# Side-chain changes in a minibinder for a Leptospira protein

Our target is a DUF6036 domain-containing protein from Leptospira.

Target sequence: MFLKKIQDKLSKEGIPFAIVGGYAVAIHGVARGTFDLDVITEISEENFLKLESILGSIGLKSILPISATEIFRNLELYQREKNLIAWNFVNPERQRESLDIILTEDIRNCKIEQVKTDFGSLTVISLEDLIRMKSKTNRAQDIEDVRALRKLK

Starting minibinder: SIELLLKEAVEVLSKQNTEAGRIIIFILKNVRYQSDVDKKLLEELAKAIINGNIKKAKKKIRELLKKSPGFKKAMNQAEFFFGEPFEKFEEAIN

Predicted complex (target, then binder):
């Protein structure tokens, strides 16, 4: 299971991360359809370099043709000028292995929860911060997600 | 569902492991964050990619660029990071 593979690998290597996006919505108890795996991490050059190396060690390759250093050092510009939201990784040798690093949040500014499952503990963004992140967008799915998530409080 | 079709198209392109494939993957993943995308045309593009139908895929990209501002935005993002993504698309689809 790809989610477990990522959870276990990043935890073992000491990479700060949390599950966000559609998987986080599902983990908090709102049933909805199939999701890509989205995570947030620490926004720092050292962490980006380590994260890219670790993901590469399990076959996940960045789609962008620019270095982790370039992404970090130009992040504000790319977000402001080009609406860069995600740093995408795919594994060309394994089906269903696709991971997005969401660049719009730094995990250091978020409350993180551990949720126990039959497959172990999952590291997920708090309900409150998930609502905050999704409230920043005008996408129909995010509006629907926020409505459903607020009912859980 | 369109989300499942897009995921399958990304898997097909990912297996090619080419720059052209990565460019198209970038577009398909980033259209997810855009409004004003014709979902039916995007679905047809995904199916064309899955089936390896380059002529149909080219046609759908041209229709999307003309009719879907959100798709055009994703293409412009790809052009910034990779260069000329439409020309590279032909190399990605056999």
């Amino acid at each position: 299971m790809f989610l477990k593979k990522i959870q276990d690998k990043l935890s073992k290597e000491g990479i700060p991360f949390a599950i966000v996006g559609g998987y986080a919505v599902a983990i908090h108890g709102v049933a909805r359809g199939t999701f890509d795996l989205d995570v947030i991490t620490e926004i720092s050059e050292e962490n980006f370099l380590k994260l890219e190396s670790i993901l590469g060690s399990i076959g996940l390759k960045s789609i962008l043709p620019i270095s982790a250093t370039e992404i970090f050092r130009n992040l504000e510009l790319y977000q402001r000028e080009k609406n860069l939201i995600a740093w995408n990784f795919v594994n060309p040798e394994r089906q269903r292995e696709s991971l997005d690093i969401i660049l719009t949040e730094d995990i250091r500014n978020c409350k993180i929860e551990q949720v126990k499952t039959d497959f172990g503990s999952l590291t997920v963004i708090s309900l409150e911060d998930l609502i905050r992140m999704k409230s920043k967008t005008n996408r129909a799915q995010d509006i629907e997600d926020v409505r459903a998530l607020r009912k859980l409080k | 569902s369109i989300e499942l079709l897009l995921k399958e198209a990304v898997e097909v392109l990912s297996k090619q492991n080419t720059e052209a494939g990565r460019i198209i993957i970038f577009i398909l993943k980033n259209v997810r964050y855009q409004s004003d995308v014709d979902k039916k045309l995007l679905e047809e593009l995904a199916k064309a990619i899955i089936n390896g139908n380059i002529k149909k895929a080219k046609k759908k990209i041209r229709e999307l660029l003309k009719k879907s501002p959100g798709f055009k935005k994703a293409m412009n993002q790809a052009e910034f990071f990779f260069g000329e993504p439409f020309e590279k698309f032909e190399e990605a689809i056999n």

Every structure and outcome here is a computed prediction, unverified by measurement.

## Helix 2 and its surroundings

With R22K, the predicted interface is about as good as that of the starting design. The binder's Arg22, on helix 2, rests against target Ile63, whereas lysine only grazes it. That contact seems to count for little, and the starting design remains our parent sequence.

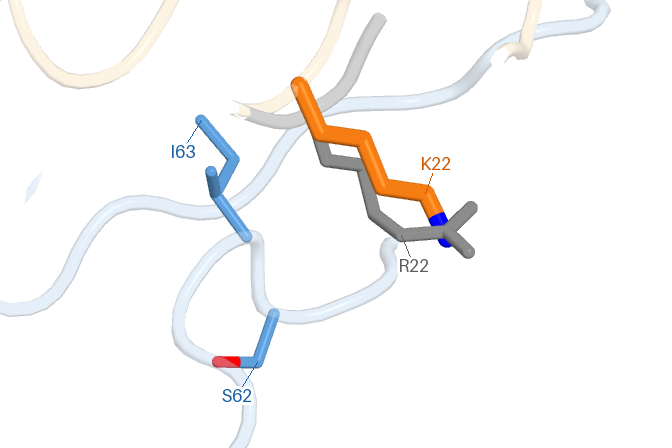
R22K beside target Ser62 and Ile63, with the old side chain gray, the new one orange and target residues blue. Dashes in these pictures mark polar contacts in a single prediction; only those that persist from model to model count as bonds in the text.

Let's talk about K7I, K15L and F26E, which together are predicted to hurt binding. On helix 1, Ile7 settles against target Phe35, but Leu15 loses the contact with target Gln95. On helix 2, Glu26 still meets target Leu64, and Lys29 loses its salt bridge to target Asp100. Replacing a ring with a charge beside leucine is plausibly costly, though we cannot separate the three changes. We keep none.

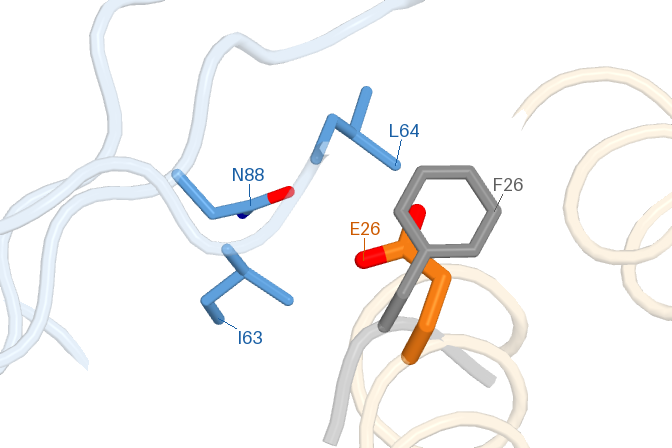
F26E with target Ile63, Leu64 and Asn88.

Upon R32Q, the complex is expected to form as readily as before. The binder's Arg32 makes salt bridges with target Asp36, Asp38 and Asp100; glutamine keeps only the backbone hydrogen bond to target Arg139. Perhaps those bridges barely repay the cost of pulling charges out of water. Arginine stays.

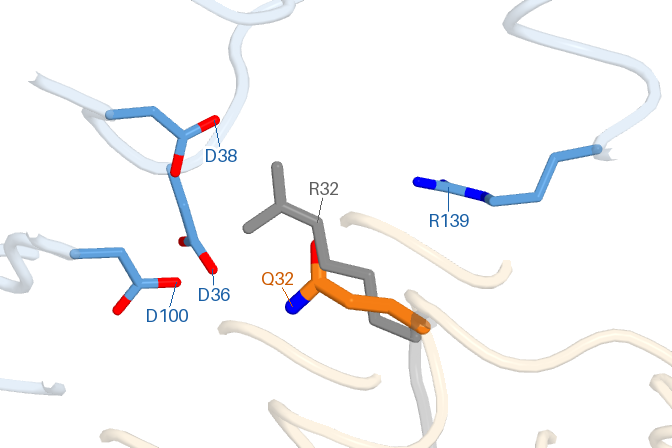
R32Q with target Asp36, Asp38, Asp100 and Arg139.

Relative to the parent sequence, I25V makes the modelled interaction neither stronger nor weaker. Ile25 on helix 2 leans on target Ile63, while the shorter valine just brushes Ile63 and Val90. The binder's Phe26 now reaches Ile63, which may compensate. We keep isoleucine.

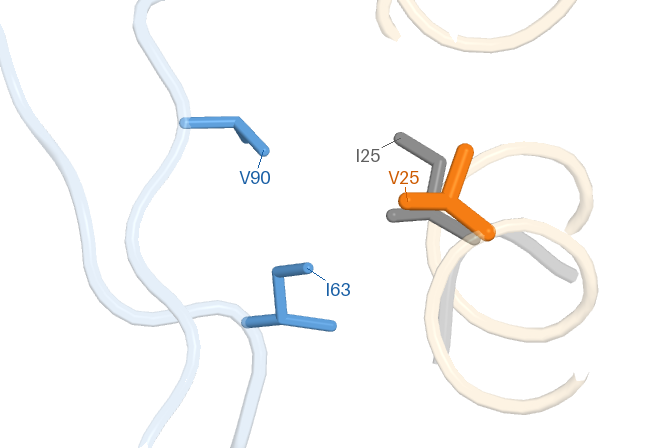
I25V with target Ile63 and Val90.

Per the model, Y33F probably enhances recognition of the target. Both rings lie against target Ile85 and Ala86, so the contacts alone don't explain the gain. My inference is that this nonpolar spot facing helix 2 prefers a ring without a hydroxyl to satisfy. This design becomes the parent sequence.

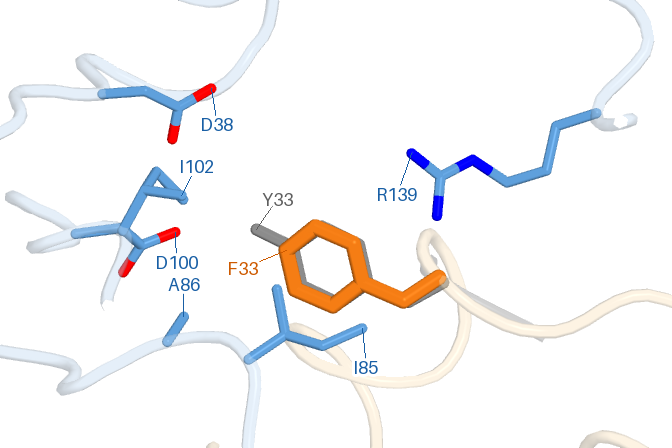
Y33F with target Ile85, Ala86 and Ile102.

Here's my read on R32D: probably no real difference in predicted affinity. Reversing the charge trades the salt bridges to the target's aspartates for one to its Arg139, and the binder's Phe33 slips off target Ala86. With both charges on offer, this region apparently accommodates either. The parent sequence stands.

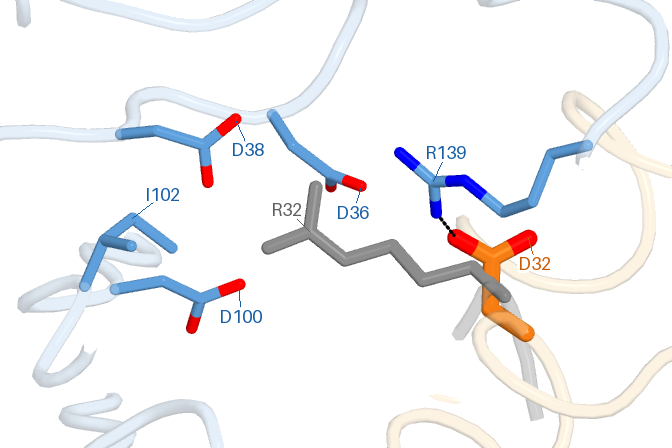
R32D with target Asp36, Asp38, Asp100 and Arg139.

## Along helix 1

With E3M, the computed interface is likely equal to that of the parent sequence. The binder's Glu3 pairs with the target's own Arg32 and touches its Phe35. Methionine keeps only the Phe35 contact, which the binder's Leu6 and Arg32 now share. Added packing may offset the lost charge pair, and we leave the change behind.

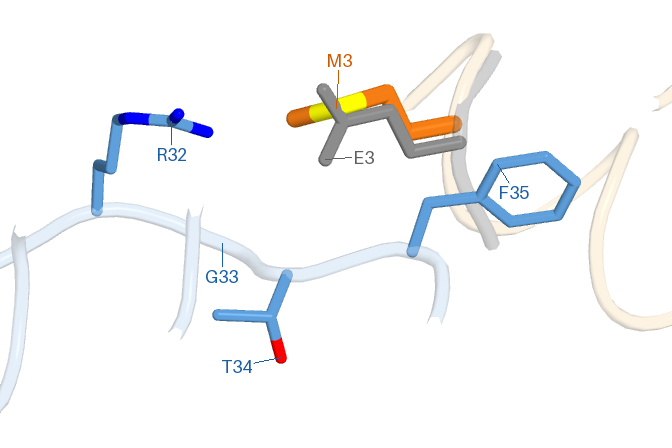
E3M with target Arg32, Gly33, Thr34 and Phe35.

Now let's talk about V10I, which leaves predicted binding about where it was. The binder's Val10 only skims target Val90, and isoleucine, though larger, finds no lasting partner. The extra carbon seems to add nothing, so valine stays.

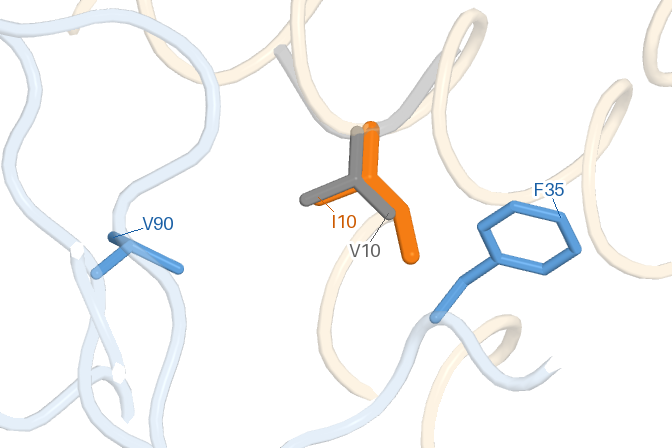
V10I with target Phe35 and Val90.

Upon S14V, the complex is predicted to form more readily. The binder's Ser14 touches only target Val90; valine also reaches Pro92 and Gln95. A small, branched, nonpolar side chain probably fits this surface better, enough to outweigh a lost hydrogen bond from the binder's Glu11 to the backbone of target Arg96. We carry S14V forward alongside Y33F.

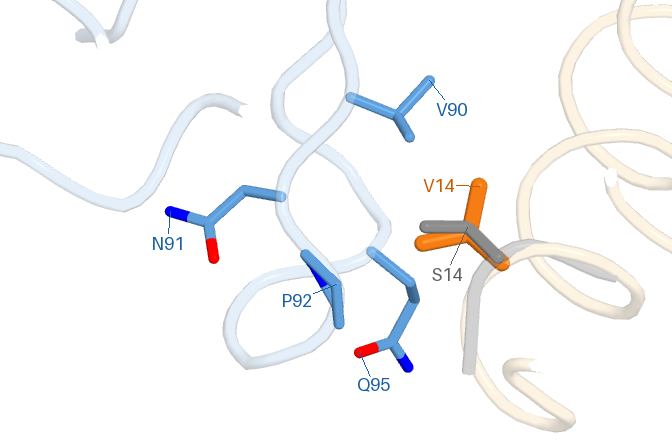
S14V with target Val90, Asn91, Pro92 and Gln95.

## The aromatic contacts and the scaffold

Relative to the parent sequence, K7L, R22W and F33L together make the modelled interaction weaker. Leu7 stays on target Phe35 but cannot make lysine's hydrogen bond to the backbone of target Arg96. Trp22 spreads across target Ile63, Val90 and Pro92, while the binder's Ile25, Val14 and Asn17 lose those respective partners. Leu33 holds target Ile85 but lets go of Ala86 and Ile102. Crowding at 22 and a looser fit at 33 could both contribute, and we drop the design.

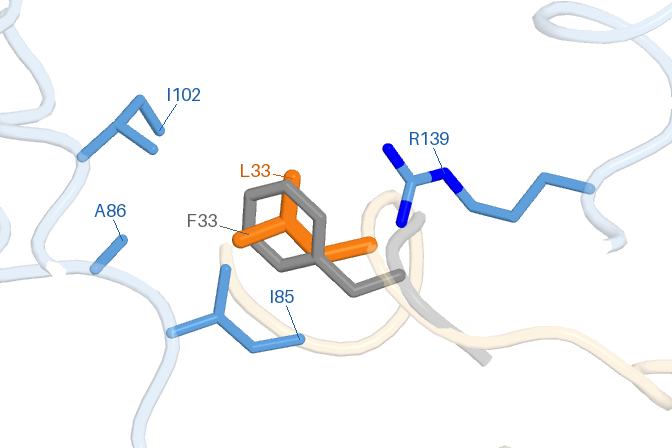
F33L with target Ile85, Ala86 and Ile102.

According to the model, F82L probably impairs recognition. On helix 5, leucine meets the same target residues as phenylalanine: Ile63, Leu64 and Pro65. Those partners don't explain the loss, but a broad, flat ring may cover them more snugly. Phe82 stays.

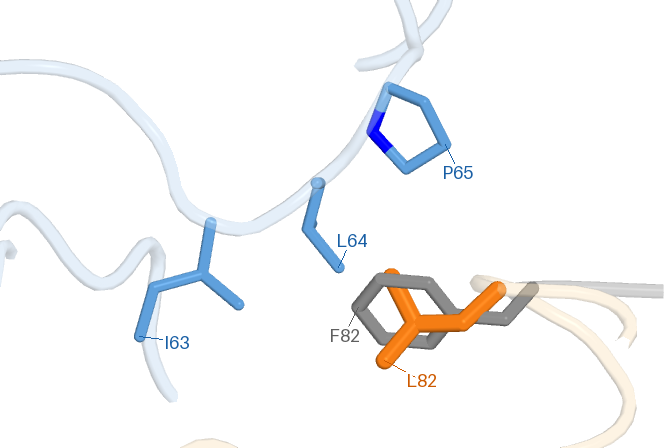
F82L with target Ile63, Leu64 and Pro65.

My read on N53D, L65R and E91K together: probably a gain in predicted affinity. These positions sit in a binder loop, helix 4 and helix 6, and none has a stable target contact before or after. An effect on the binder's fold or charge distribution is conceivable, but the contacts offer no explanation, and no single change earns the credit. All three enter the parent sequence.

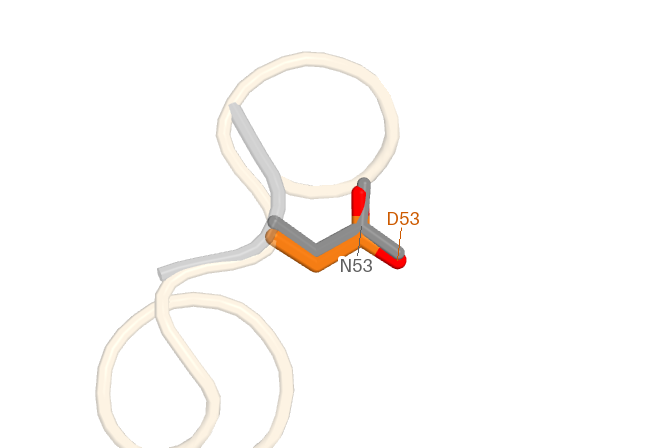
N53D, with no target residue near enough to be drawn.

## Around the target's aspartates and Tyr78

With F33K, the predicted interface is likely worse than that of the parent sequence. Lysine keeps target Ile85, loses Ala86, and forms salt bridges with target Asp38 and Asp100. Meanwhile, the binder's Arg32 loses its bridges to those same aspartates. So we appear to give up aromatic packing merely to hand charge pairs from one neighbour to another. We keep Phe33.

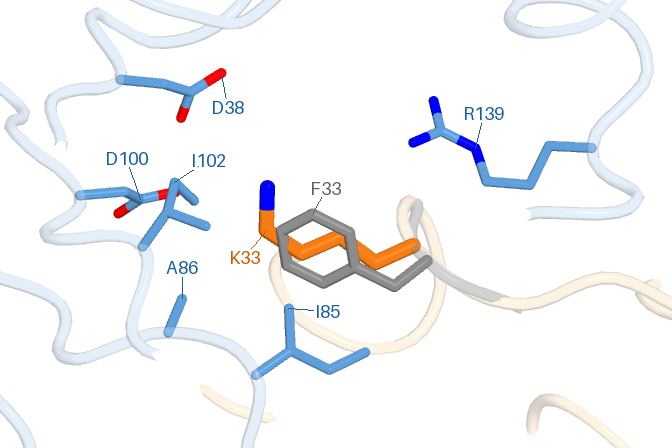
F33K with target Asp38, Ile85, Ala86 and Asp100.

Let's take K7W, Q34N and F80R, a combination predicted to hurt binding severely. Trp7 lies against target Phe35 and Arg96, and loop position 34 remains at the fringe of the interface. On helix 5, Phe80 rests on target Tyr78 and Lys82; arginine abandons Tyr78 and hydrogen bonds to the backbone of target Glu81. The binder's Gln77 also loses its bond to the Lys82 backbone. I suspect the lost ring contact, but no design isolates it. We keep none of these changes.

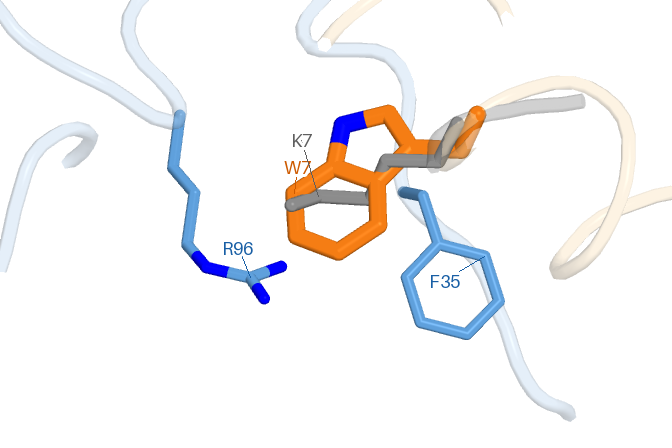
K7W with target Phe35 and Arg96.

Upon R32Q, now in the current parent sequence, the complex is again expected to form about as readily. The salt bridges to the target's aspartates vanish, while the backbone hydrogen bond to target Arg139 survives. Seeing this in two backgrounds suggests that the arginine is dispensable, although we retain it.

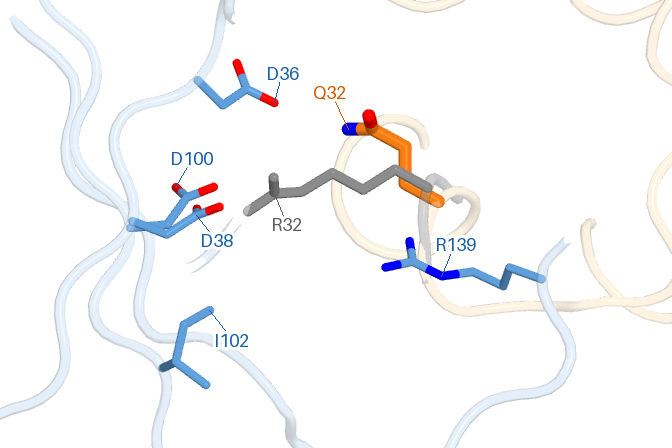
R32Q with target Asp36, Asp38, Asp100, Ile102 and Arg139.

Compared with the parent sequence, N30S makes the computed interaction neither stronger nor weaker. Asn30 on helix 2 hardly reaches target Asn88, and serine makes no persistent contact. There is presumably little to lose here, and the parent sequence stands.

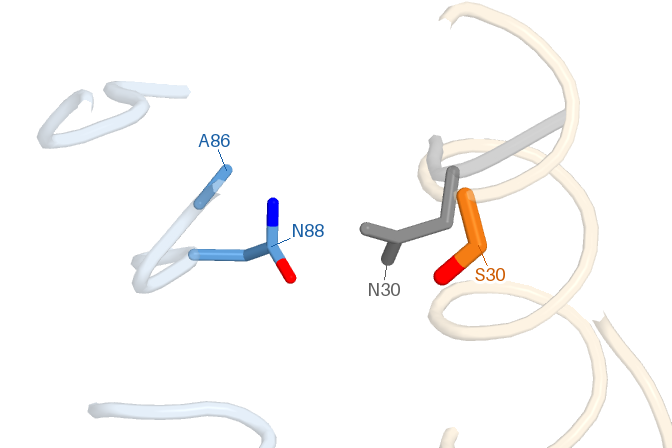
N30S with target Ala86 and Asn88.

Per the model, R22I, R32N and F81D together probably impair recognition greatly. The binder can no longer be placed reliably on the target, so we can reason only from the old contacts. Positions 22 and 32 each tolerate other single changes, whereas Phe81 on helix 5 nestles among target Leu64, Ile66, Tyr78, Lys82 and Leu84. A carboxylate in that largely nonpolar pocket is my leading suspect, though it is untested alone. We set this design aside.

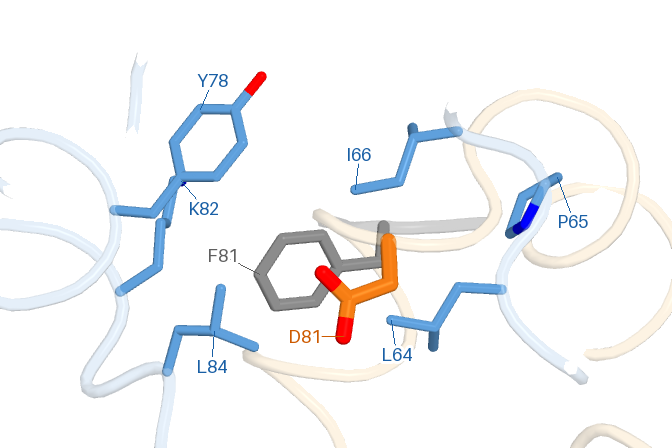
F81D with target Leu64, Ile66, Tyr78, Lys82 and Leu84.

## The whole interface

The best design combines S14V, Y33F, N53D, L65R and E91K. It is predicted to bind far better than the starting design, with a confidently modelled interface.

Its sequence: SIELLLKEAVEVLVKQNTEAGRIIIFILKNVRFQSDVDKKLLEELAKAIINGDIKKAKKKIRELRKKSPGFKKAMNQAEFFFGEPFEKFEKAIN

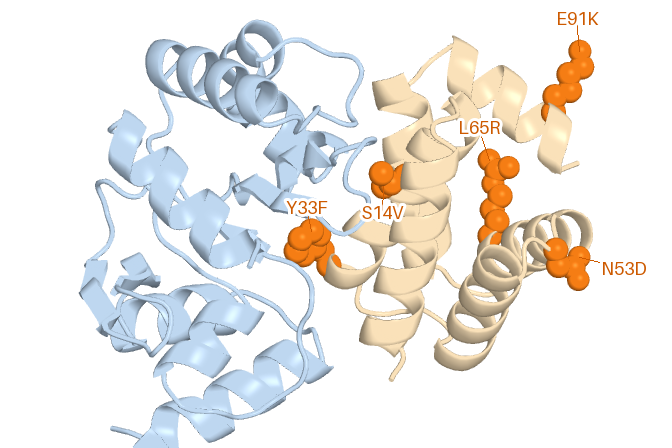
The final complex, with the target pale blue, the binder pale orange and side chains that differ from the start as orange spheres.

So what does this target want? The predictions favor well-fitted nonpolar side chains on three binder helices. On helix 1, that means valine at 14, against target Val90, Pro92 and Gln95. On helix 2, it means phenylalanine at 33, over target Ile85 and Ala86. On helix 5, it means phenylalanine at 82, by target Ile63 and Pro65, and probably at 80 and 81, around target Tyr78, though the evidence for those two comes from combined changes.

In the modelled complex, the binder's Ile25 and Phe26 also cover target Ile63 and Leu64. Its Lys29 pairs with target Asp36 and Asp100, and its Gln77 bonds to the target's backbone, but neither of these two is tested directly. Binder position 32 accepts arginine, glutamine or aspartate, so a conspicuous salt bridge need not add predicted affinity.

The predictions argue against lysine at 33 and leucine at 82 and, less certainly, against charges at 26, 80 or 81. They favor keeping aromatic rings on the target's nonpolar patches, even when a charged replacement offers new polar bonds.